Nanobody substitutions against immunity protein 53

The target is immunity protein 53 of a polymorphic toxin system from Hymenobacteraceae.

Target sequence, possibly a single domain: MSDVKERIVKQGFWFYGGSIKKGVMIKAINYDFWYETEKEEGLDMEGEVPKLNENGEMYMITWTDATFNENESFKVGNLDLESTVNLAESVVGKINWIK

Starting nanobody, numbered sequentially rather than by an antibody scheme: QVQLVESGGRLVQTGGSLRLSCAASGDTSSLLAMGWFRQAPGKEREFVAAINRDDGTPYYADSVAGRFTISRDNAKNTVALQMNSLKPEDTAIYYCAAFMVSSDGPMYAYWGQGTQVTVSS

Predicted structure:
């Protein structure tokens, strides 16, 4: 991967416990973070290649505070945006998307 | 720390049904949701279904919607996946996931070791 590119394609708010406001972003990224995580962990990659969609991208959920500052939260995602939105909402419940 | 134990994976025929179960133990005080991902040989891990702990709303991947049903038992911190109308493309290792928030803000994911589901043609 020569150049890392990321762009925010959705961002929104959710409420922990009904009252504590938090944020979330979905980024389109030009690398397969599942593949890169396995590689960093030293797993045997035996012929595996990064898997990306038709646009050379995947979507990654980035958890944030209410001002969209990132932290050390886990990352997950999928190859299409709609599935990634569903995944995000499955974790935290309804998200008020502003983008 | 949280430990996840999956059970129920086995060999079934096309068109068959199977129920997976996963129990979370340890410190589950900040559990947000539980769910299932799967990984077939040579493919990426993919989202299958999850259920939010607070409102109980289930979410499904398009590939399983209408065939799979996720349910929960909050008293036991258990999630189950009822899998109907199984197809060979459902063959995978199914991983339970638990999603949690820490008191200082970061969110964590915990994963089980997986249970094998094999759907024969």
């Amino acid at each position: 991967m020569s150049d890392v590119k990321e762009r925010i394609v959705k961002q929104g708010f959710w409420f922990y416990g009904g009252s504590i406001k938090k944020g979330v972003m979905i980024k389109a990224i030009n690398y397969d973070f599942w593949y890169e995580t396995e590689k960093e962990e030293g797993l045997d990659m035996e012929g595996e290649v990064p898997k990306l969609n038709e646009n050379g991208e995947m979507y990654m959920i980035t958890w944030t505070d209410a001002t969209f500052n990132e932290n050390e939260s886990f990352k997950v995602g999928n190859l299409d945006l709609e599935s990634t939105v569903n995944l995000a909402e499955s974790v935290v419940g309804k998200i008020n998307w502003i983008k | 720390q949280v430990q996840l134990v999956e059970s129920g994976g086995r060999l079934v025929q096309t068109g068959g049904s199977l129920r997976l179960s996963c129990a979370a133990s340890g410190d589950t005080s900040s559990l947000l949701a539980m769910g299932w991902f799967r990984q077939a040989p040579g493919k990426e891990r993919e989202f299958v279904a999850a259920i939010n702990r607070d409102d109980g709303t289930p979410y499904y991947a398009d590939s399983v919607a209408g065939r799979f049903t996720i349910s929960r038992d909050n008293a036991k911190n258990t999630v189950a996946l009822q899998m109907n109308s199984l197809k060979p493309e459902d063959t995978a290792i199914y991983y339970c996931a638990a999603f949690m928030v820490s008191s200082d803000g970061p969110m964590y994911a915990y994963w089980g070791q997986g249970t094998q589901v094999t759907v024969s043609s």

Nothing here rests on measurement; every structure and every effect on binding is predicted.

Round 1. When the binder takes lysine in place of Asn52, leucine in place of Tyr59, tyrosine in place of Phe99 and isoleucine in place of Val101, predicted affinity falls sharply. In the starting design's CDR2, Asn52 hydrogen-bonds to the backbone of target Val91, and Tyr59 lies against target Glu89 and Ser90. In CDR3, Phe99 meets target Phe74 and Val91, and Val101 meets target Tyr16. The variant cannot be placed reliably, so the loss is not traceable to any one substitution. The starting design remains the incumbent.

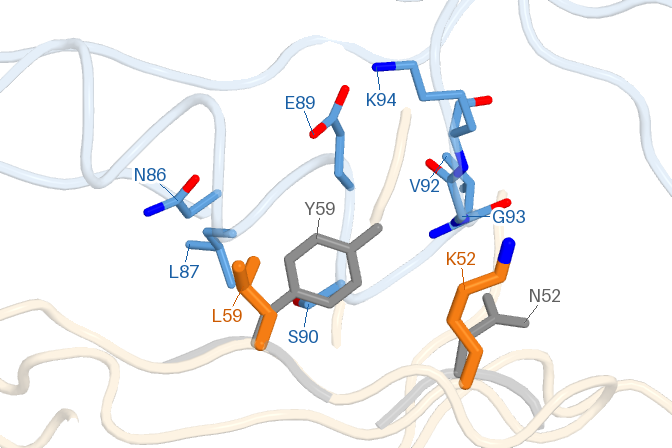
Leucine in place of Tyr59 and lysine in place of Asn52, laid onto the starting pose, with old side chains gray, new ones orange and target residues, including Glu89, Ser90 and Gly93, blue. Here and below, any dashes link polar atoms that lie close in one sampled model; the text follows the consensus of the predictions, so the two can differ.

Round 2. Where threonine stands in place of Asn52 and methionine in place of Phe99, computed affinity drops steeply. The amide that bonds to target Val91 and the ring that meets target Phe74 are both gone, and no dependable pose emerges. Either loss could matter, and neither substitution is kept.

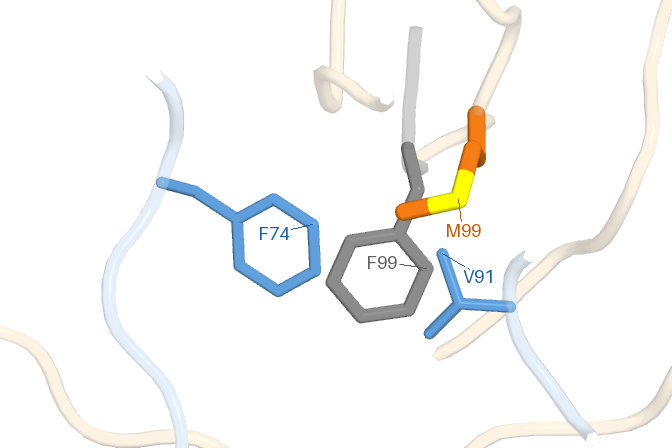
Methionine in place of Phe99, beside target Phe74 and Val91.

Round 3. Modelled engagement of the target intensifies with serine in place of Ala33. This CDR1 residue still rests against target Val91 and now also hydrogen-bonds to the backbone of target Ser90. A hydroxyl probably suits the site because it reaches a polar backbone group while adding little bulk. Binder Asp62 also no longer sits near the like-charged target Glu82. The Ser33 variant becomes the incumbent.

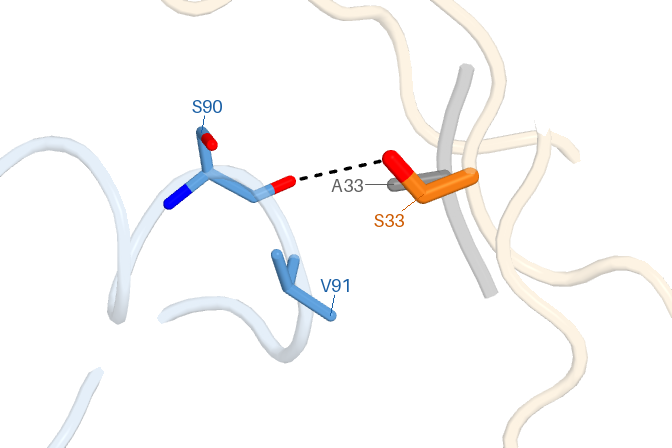
Serine in place of Ala33, beside target Ser90 and Val91.

Round 4. Predicted binding with leucine in place of Ser103 holds. Neither residue makes a lasting target contact from this CDR3 position, so the added hydrophobic surface apparently goes unused. Binder Leu32 picks up target Trp14 without evident benefit, and the incumbent stays.

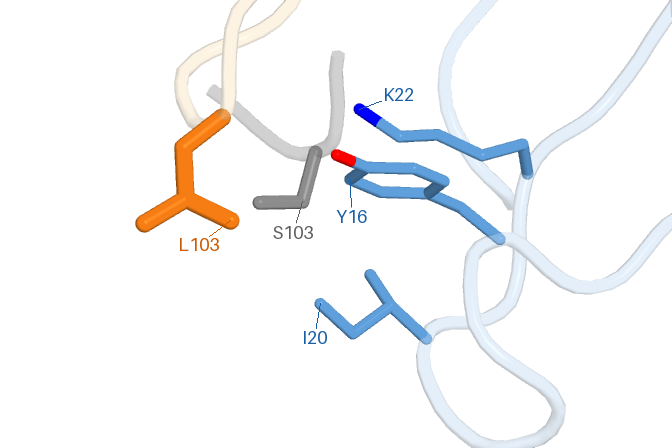
Leucine in place of Ser103, with target Tyr16, Ile20 and Lys22.

Round 5. When the binder takes serine in place of Thr57 and leucine in place of Met107, expected affinity stays about level. Position 57 has no consistent target contact in either form. Leu107, like methionine, nestles against target Trp14, Trp63 and Phe74 and keeps the backbone hydrogen bonds to target Ser73 and Phe74. This aromatic cluster seems to accept either nonpolar side chain. Neither substitution is adopted.

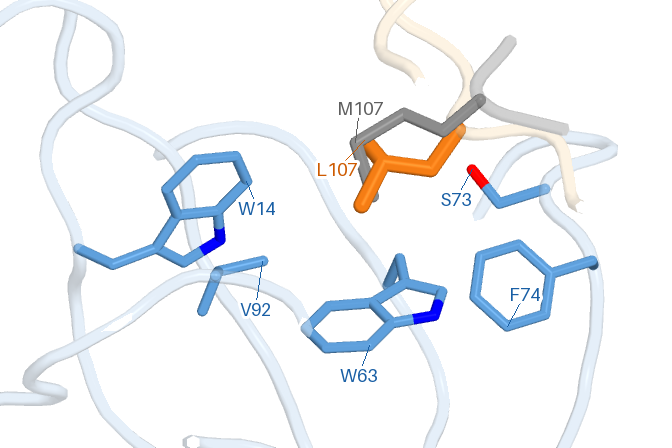
Leucine in place of Met107, among target Trp14, Trp63, Ser73 and Phe74.

Round 6. Where methionine stands in place of Ser33 and tyrosine in place of Phe99, predicted affinity slips badly. Methionine removes the hydroxyl that bonds to target Ser90 and may crowd the target helix, while tyrosine adds a polar group to the ring facing target Phe74 and Val91. With no trustworthy pose, their effects cannot be separated. The incumbent stays.

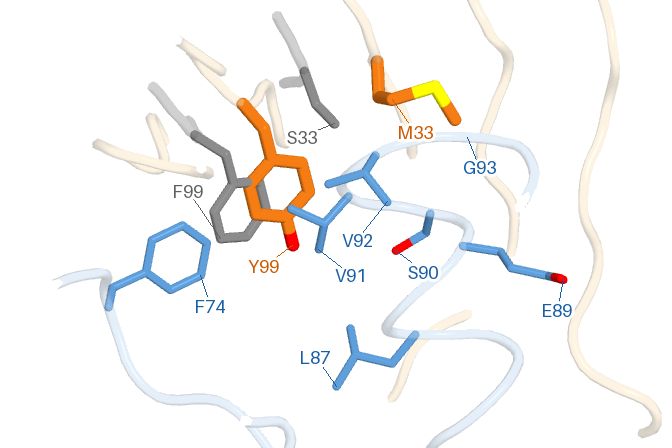
Methionine in place of Ser33 and tyrosine in place of Phe99, near target Phe74, Ser90 and Val91.

Round 7. With proline in place of Leu32, glycine in place of Ser102, isoleucine in place of Ser103 and histidine in place of Tyr108, modelled engagement wanes. Ile103 gains contacts with target Tyr16 and Ile20 and a backbone hydrogen bond to target Lys22, while the other new residues only graze the target. Despite further gains elsewhere, binder Met107 loses target Trp14, Trp63 and its bond to target Ser73. CDR3 may be trading a central anchor for peripheral contacts. The variant is set aside.

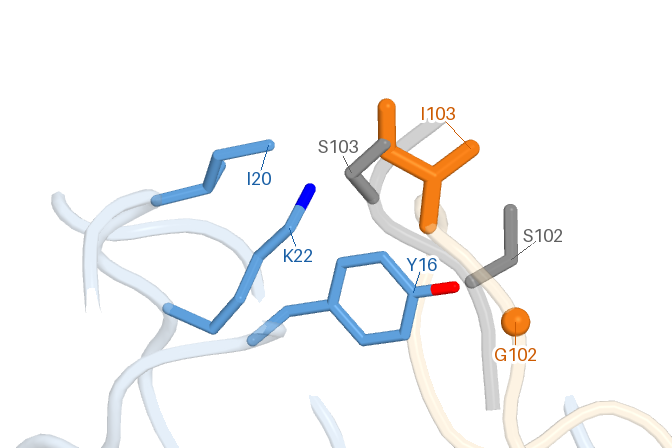
Isoleucine in place of Ser103 and glycine in place of Ser102, with target Tyr16, Ile20 and Lys22.

Round 8. Computed binding with leucine in place of Tyr59, lysine in place of Ser102, leucine in place of Ser103 and arginine in place of Tyr108 worsens greatly. Leu59 keeps target Ser90 but exchanges target Glu89 for Asn86. Leu103 reaches target Ile20 and Lys22, and the new basic residues make only slight contact. The backbone of binder Met107 pairs with that of target Asn71 and Ser73 instead of Phe74, and binder Phe37 leaves target Leu87. The altered pairing may be costly, and the incumbent stays.

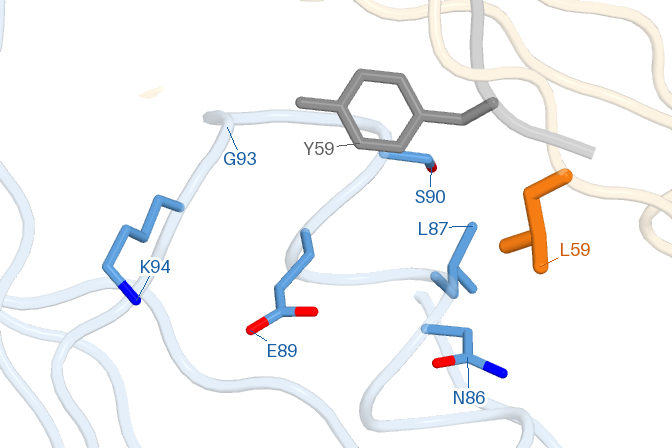
Leucine in place of Tyr59, near target Asn86, Glu89 and Ser90.

Round 9. When the binder takes valine in place of Phe99, isoleucine in place of Val101, proline in place of Met107 and glutamate in place of Ala109, predicted affinity falls steeply. In the incumbent, positions 99, 107 and 109 all touch target Phe74, and 101 touches target Tyr16. Proline lacks an amide hydrogen and could disrupt the backbone pairing at 107, but there is no reliable pose to confirm this. Nothing is carried forward.

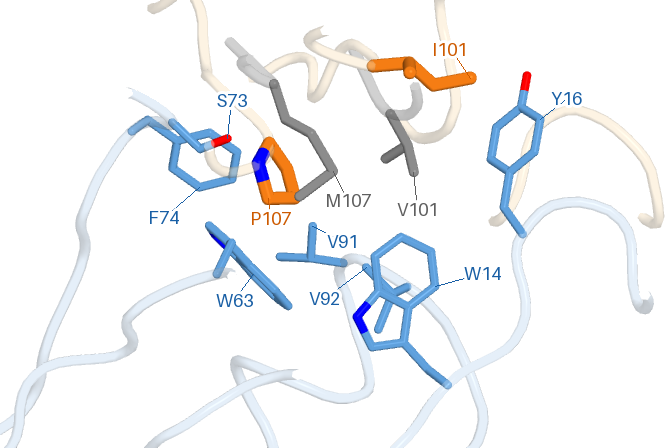
Proline in place of Met107 and isoleucine in place of Val101, laid onto the incumbent's pose near target Trp14, Tyr16, Trp63 and Phe74.

Round 10. Where phenylalanine stands in place of Leu32 and histidine in place of Ser33, expected affinity drops sharply. Leu32 only brushes target Val91 in the incumbent, whereas Ser33 sits against it and bonds to target Ser90. The variant's placement is uncertain. As in round 6, a large residue at 33 may not fit, though neither round tests that alone. The incumbent stays.

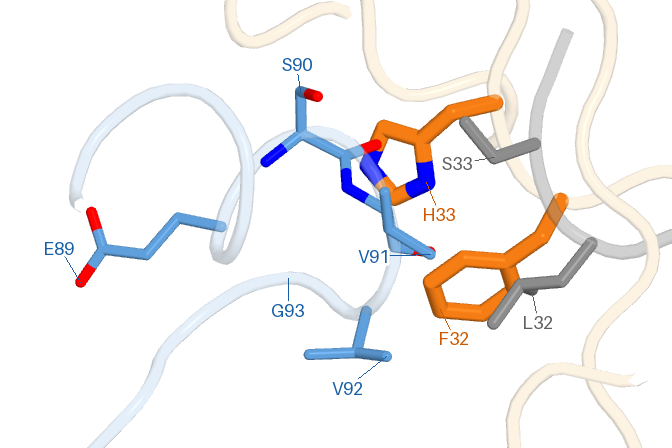
Histidine in place of Ser33 and phenylalanine in place of Leu32, near target Ser90, Val91 and Val92.

Round 11. Modelled engagement with valine in place of Phe99 wanes severely. Valine still touches target Phe74 and Val91, but binder Met107 loses target Trp14, Trp63 and Ser73, and binder Asp62 approaches the like-charged target Asp80 and Glu82. In this background, the larger ring appears to help seat the rest of the interface. Phe99 stays.

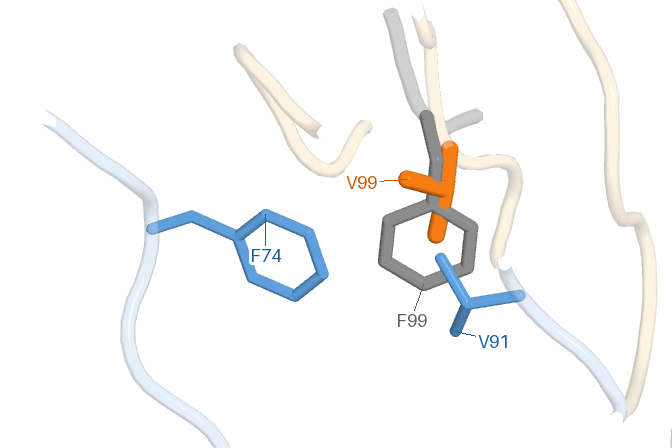
Valine in place of Phe99, beside target Phe74 and Val91.

Round 12. Predicted binding with valine in place of Ala50 worsens. Valine presses on target Ser90, which alanine only skims, but binder Ser33 loses its hydrogen bond to that residue. Binder Tyr59 also loses target Glu89, and binder Phe37 moves from target Leu87 to Val76. The extra bulk probably nudges the binder off the helix, outweighing contacts gained elsewhere. Ala50 stays.

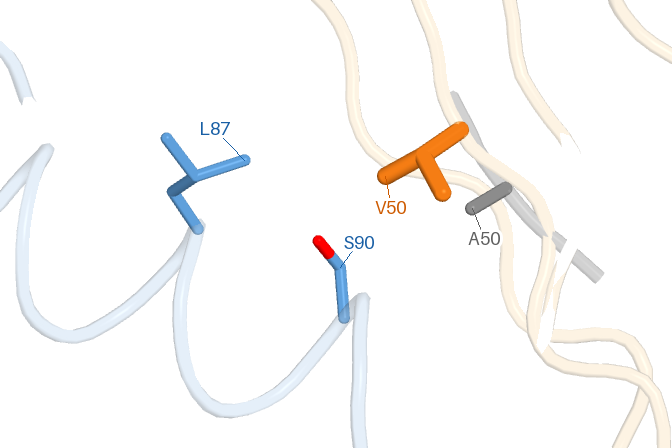
Valine in place of Ala50, beside target Leu87 and Ser90.

Round 13. When the binder takes leucine in place of Met107 and glutamine in place of Ala109, computed affinity rises. Leu107 preserves the aromatic contacts and backbone bonds, and Gln109 lies against target Phe74, perhaps covering more of the ring than alanine can. Binder Leu32 gains target Trp14 and binder Ala50 settles against target Ser90. Binder Ser33 loses its packing against target Val91, and the framework loses contacts with target Trp34. The level result in round 5 points toward glutamine as the useful change, but it is not tested alone. Both substitutions enter the incumbent.

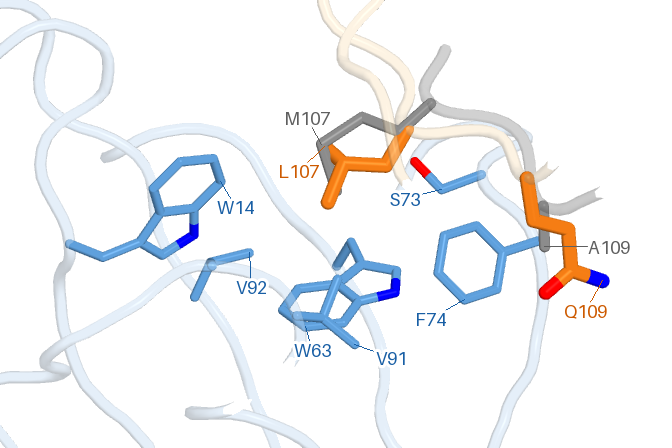
Leucine in place of Met107 and glutamine in place of Ala109, with target Trp14, Trp63, Ser73 and Phe74.

Round 14. Where tryptophan stands in place of Ser30 and valine in place of Phe99, predicted affinity slips far below the incumbent's. Ser30 only grazes target Tyr16, while Phe99 bridges target Phe74 and Val91. Round 11 makes valine a plausible cause, but without a credible pose the role of tryptophan is unknown. Neither is kept.

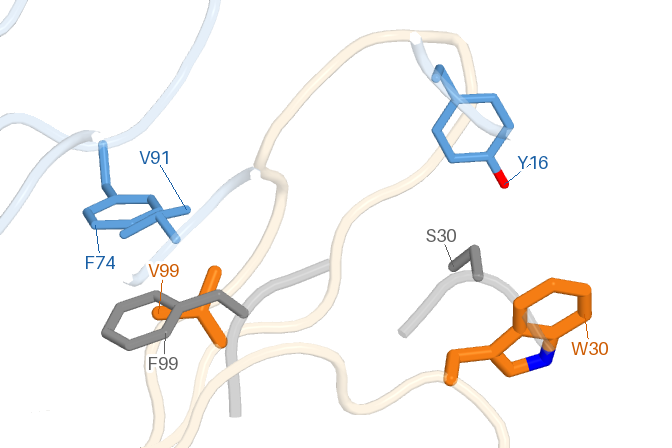
Valine in place of Phe99 and tryptophan in place of Ser30, with target Tyr16, Phe74 and Val91.

Round 15. With glycine in place of Ser30, alanine in place of Ser33, isoleucine in place of Ala50 and isoleucine in place of Phe99, modelled engagement weakens greatly. Position 30 remains marginal, but Ala33 gives up serine's hydrogen bonds to the backbone of target Ser90 and Val91. The binder shifts: Ile50 meets target Phe74 instead of Ser90, Ile99 loses target Val91, and framework Phe47 loses target Ser90. A looser hold on the helix likely outweighs a new salt bridge from binder Lys43 to target Glu48. The incumbent stays.

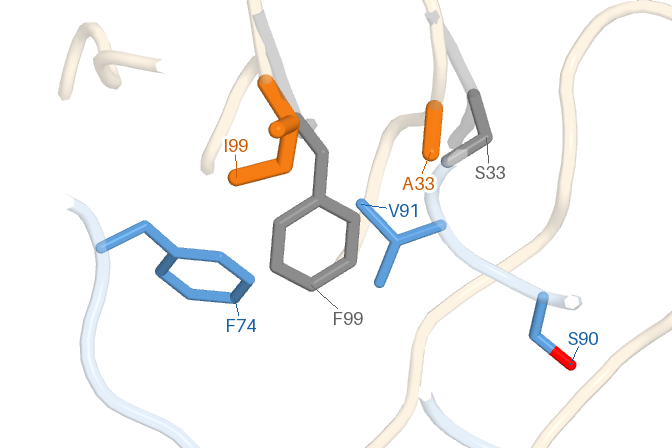
Isoleucine in place of Phe99 and alanine in place of Ser33, with target Phe74, Ser90 and Val91.

Round 16. Expected binding with tyrosine in place of Ser29, arginine in place of both Ser30 and Leu32, and glycine in place of Phe99 worsens drastically. The serines scarcely reach target Tyr16, but Leu32 rests on it and on target Trp14. Arginine brings charge to that nonpolar contact, and glycine leaves no side chain for target Phe74 and Val91. Either could hurt, though no convincing pose shows how. The variant is dropped.

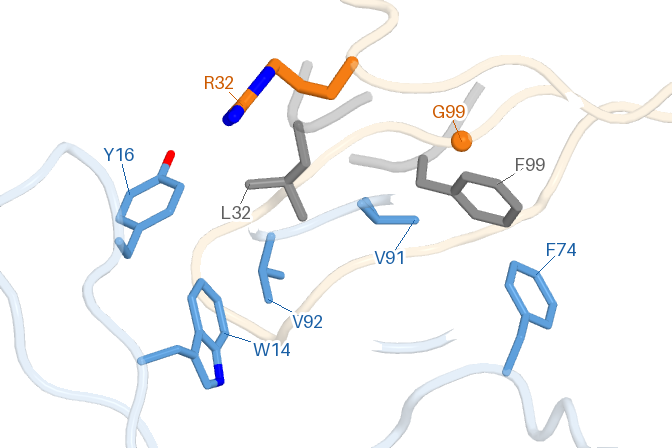
Arginine in place of Leu32 and glycine in place of Phe99, with target Trp14, Tyr16, Phe74 and Val91.

Round 17. When the binder takes glycine in place of Ser30, tyrosine in place of Phe99, asparagine in place of Pro106 and arginine in place of Tyr108, predicted affinity holds. Tyr99 keeps the ring contacts with target Phe74 and Val91, and Gly30 stays peripheral. Pro106 lies against target Asn71 and Glu72; Asn106 keeps the latter and hydrogen-bonds to its backbone, as does Arg108. The contacts do not explain why the added bonds bring no net gain. The incumbent stays.

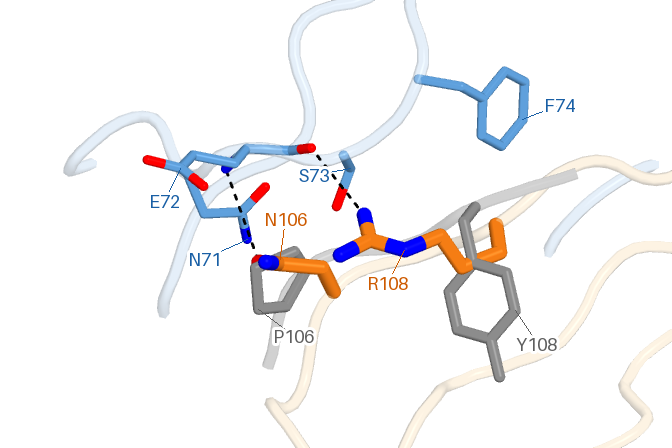
Asparagine in place of Pro106 and arginine in place of Tyr108, along target Asn71 to Phe74.

Round 18. Where valine alone stands in place of Phe99, now alongside Leu107 and Gln109, computed affinity drops steeply. With the ring that meets target Phe74 and Val91 removed, the binder finds no well-defined pose. The substitutions from round 13 evidently do not compensate, and the incumbent stays.

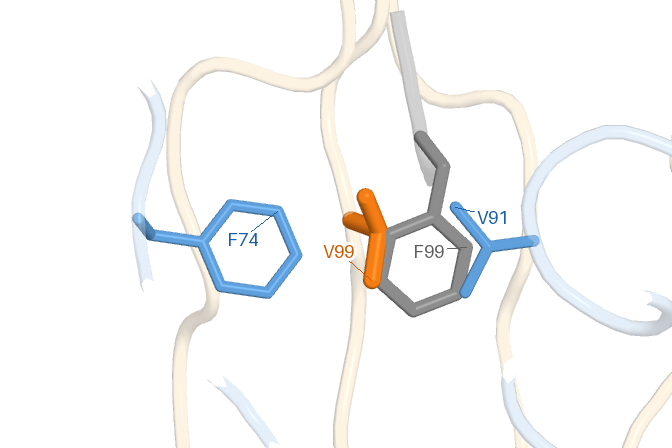
Valine in place of Phe99, with target Phe74 and Val91.

Round 19. With leucine in place of Asn52, valine in place of Phe99, isoleucine in place of Val101 and asparagine in place of Pro106, modelled engagement intensifies. Leu52 settles on target Gly93, which asparagine only brushes. Val99 retains target Phe74 and Val91, Ile101 retains target Tyr16, and Asn106 bonds to the backbone of target Glu72. Binder Ser33 trades its hydrogen bond to target Val91 for packing, while binder Leu32 and Ala50 lose target Trp14 and Ser90, respectively. Since valine alone is so damaging, its companions presumably compensate, but the contacts do not reveal which or how. All four substitutions are kept.

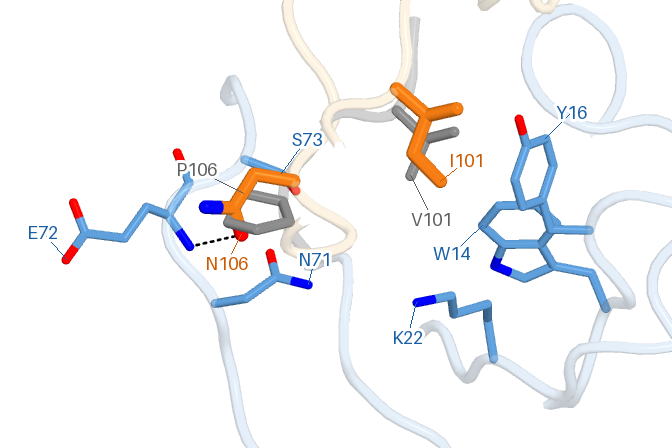
Asparagine in place of Pro106 and isoleucine in place of Val101, with target Trp14, Tyr16, Asn71 and Glu72.

The round 19 variant is the best overall, with a confidently modelled interface and far better predicted binding than the start. It carries Ser33, Leu52, Val99, Ile101, Asn106, Leu107 and Gln109.

Final sequence: QVQLVESGGRLVQTGGSLRLSCAASGDTSSLLSMGWFRQAPGKEREFVAAILRDDGTPYYADSVAGRFTISRDNAKNTVALQMNSLKPEDTAIYYCAAVMISSDGNLYQYWGQGTQVTVSS

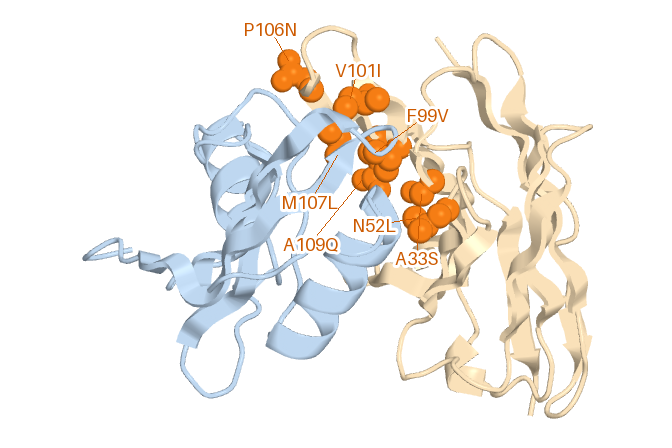
The final complex, with the target pale blue, the binder pale orange and side chains that differ from the start as orange spheres.

The predictions favor a binder that holds both the target's aromatic cluster and its neighboring helix. At the cluster, they favor leucine or methionine at binder position 107, against target Trp14, Trp63 and Phe74, with backbone bonds to target Ser73 and Phe74. In the best design, binder Gln109 adjoins target Phe74, Asn106 bonds to target Glu72, and the aliphatic Leu32 and Ile101 cover target Tyr16. Along target Asn86 to Gly93, the predictions favor a small hydrogen-bonding serine at binder position 33 and alanine at 50, accompanied by binder Phe47, Leu52, Tyr59 and Tyr60.

Binder position 99 links the two patches. An aromatic ring is the safer predicted choice there, with valine succeeding only in combination with changes at 52, 101 and 106. The predictions disfavor added bulk at 50 and, on evidence from combined substitutions only, large residues at 33 and proline at 107. They also disfavor new contacts at the CDR3 tip that come at the expense of the anchor at 107.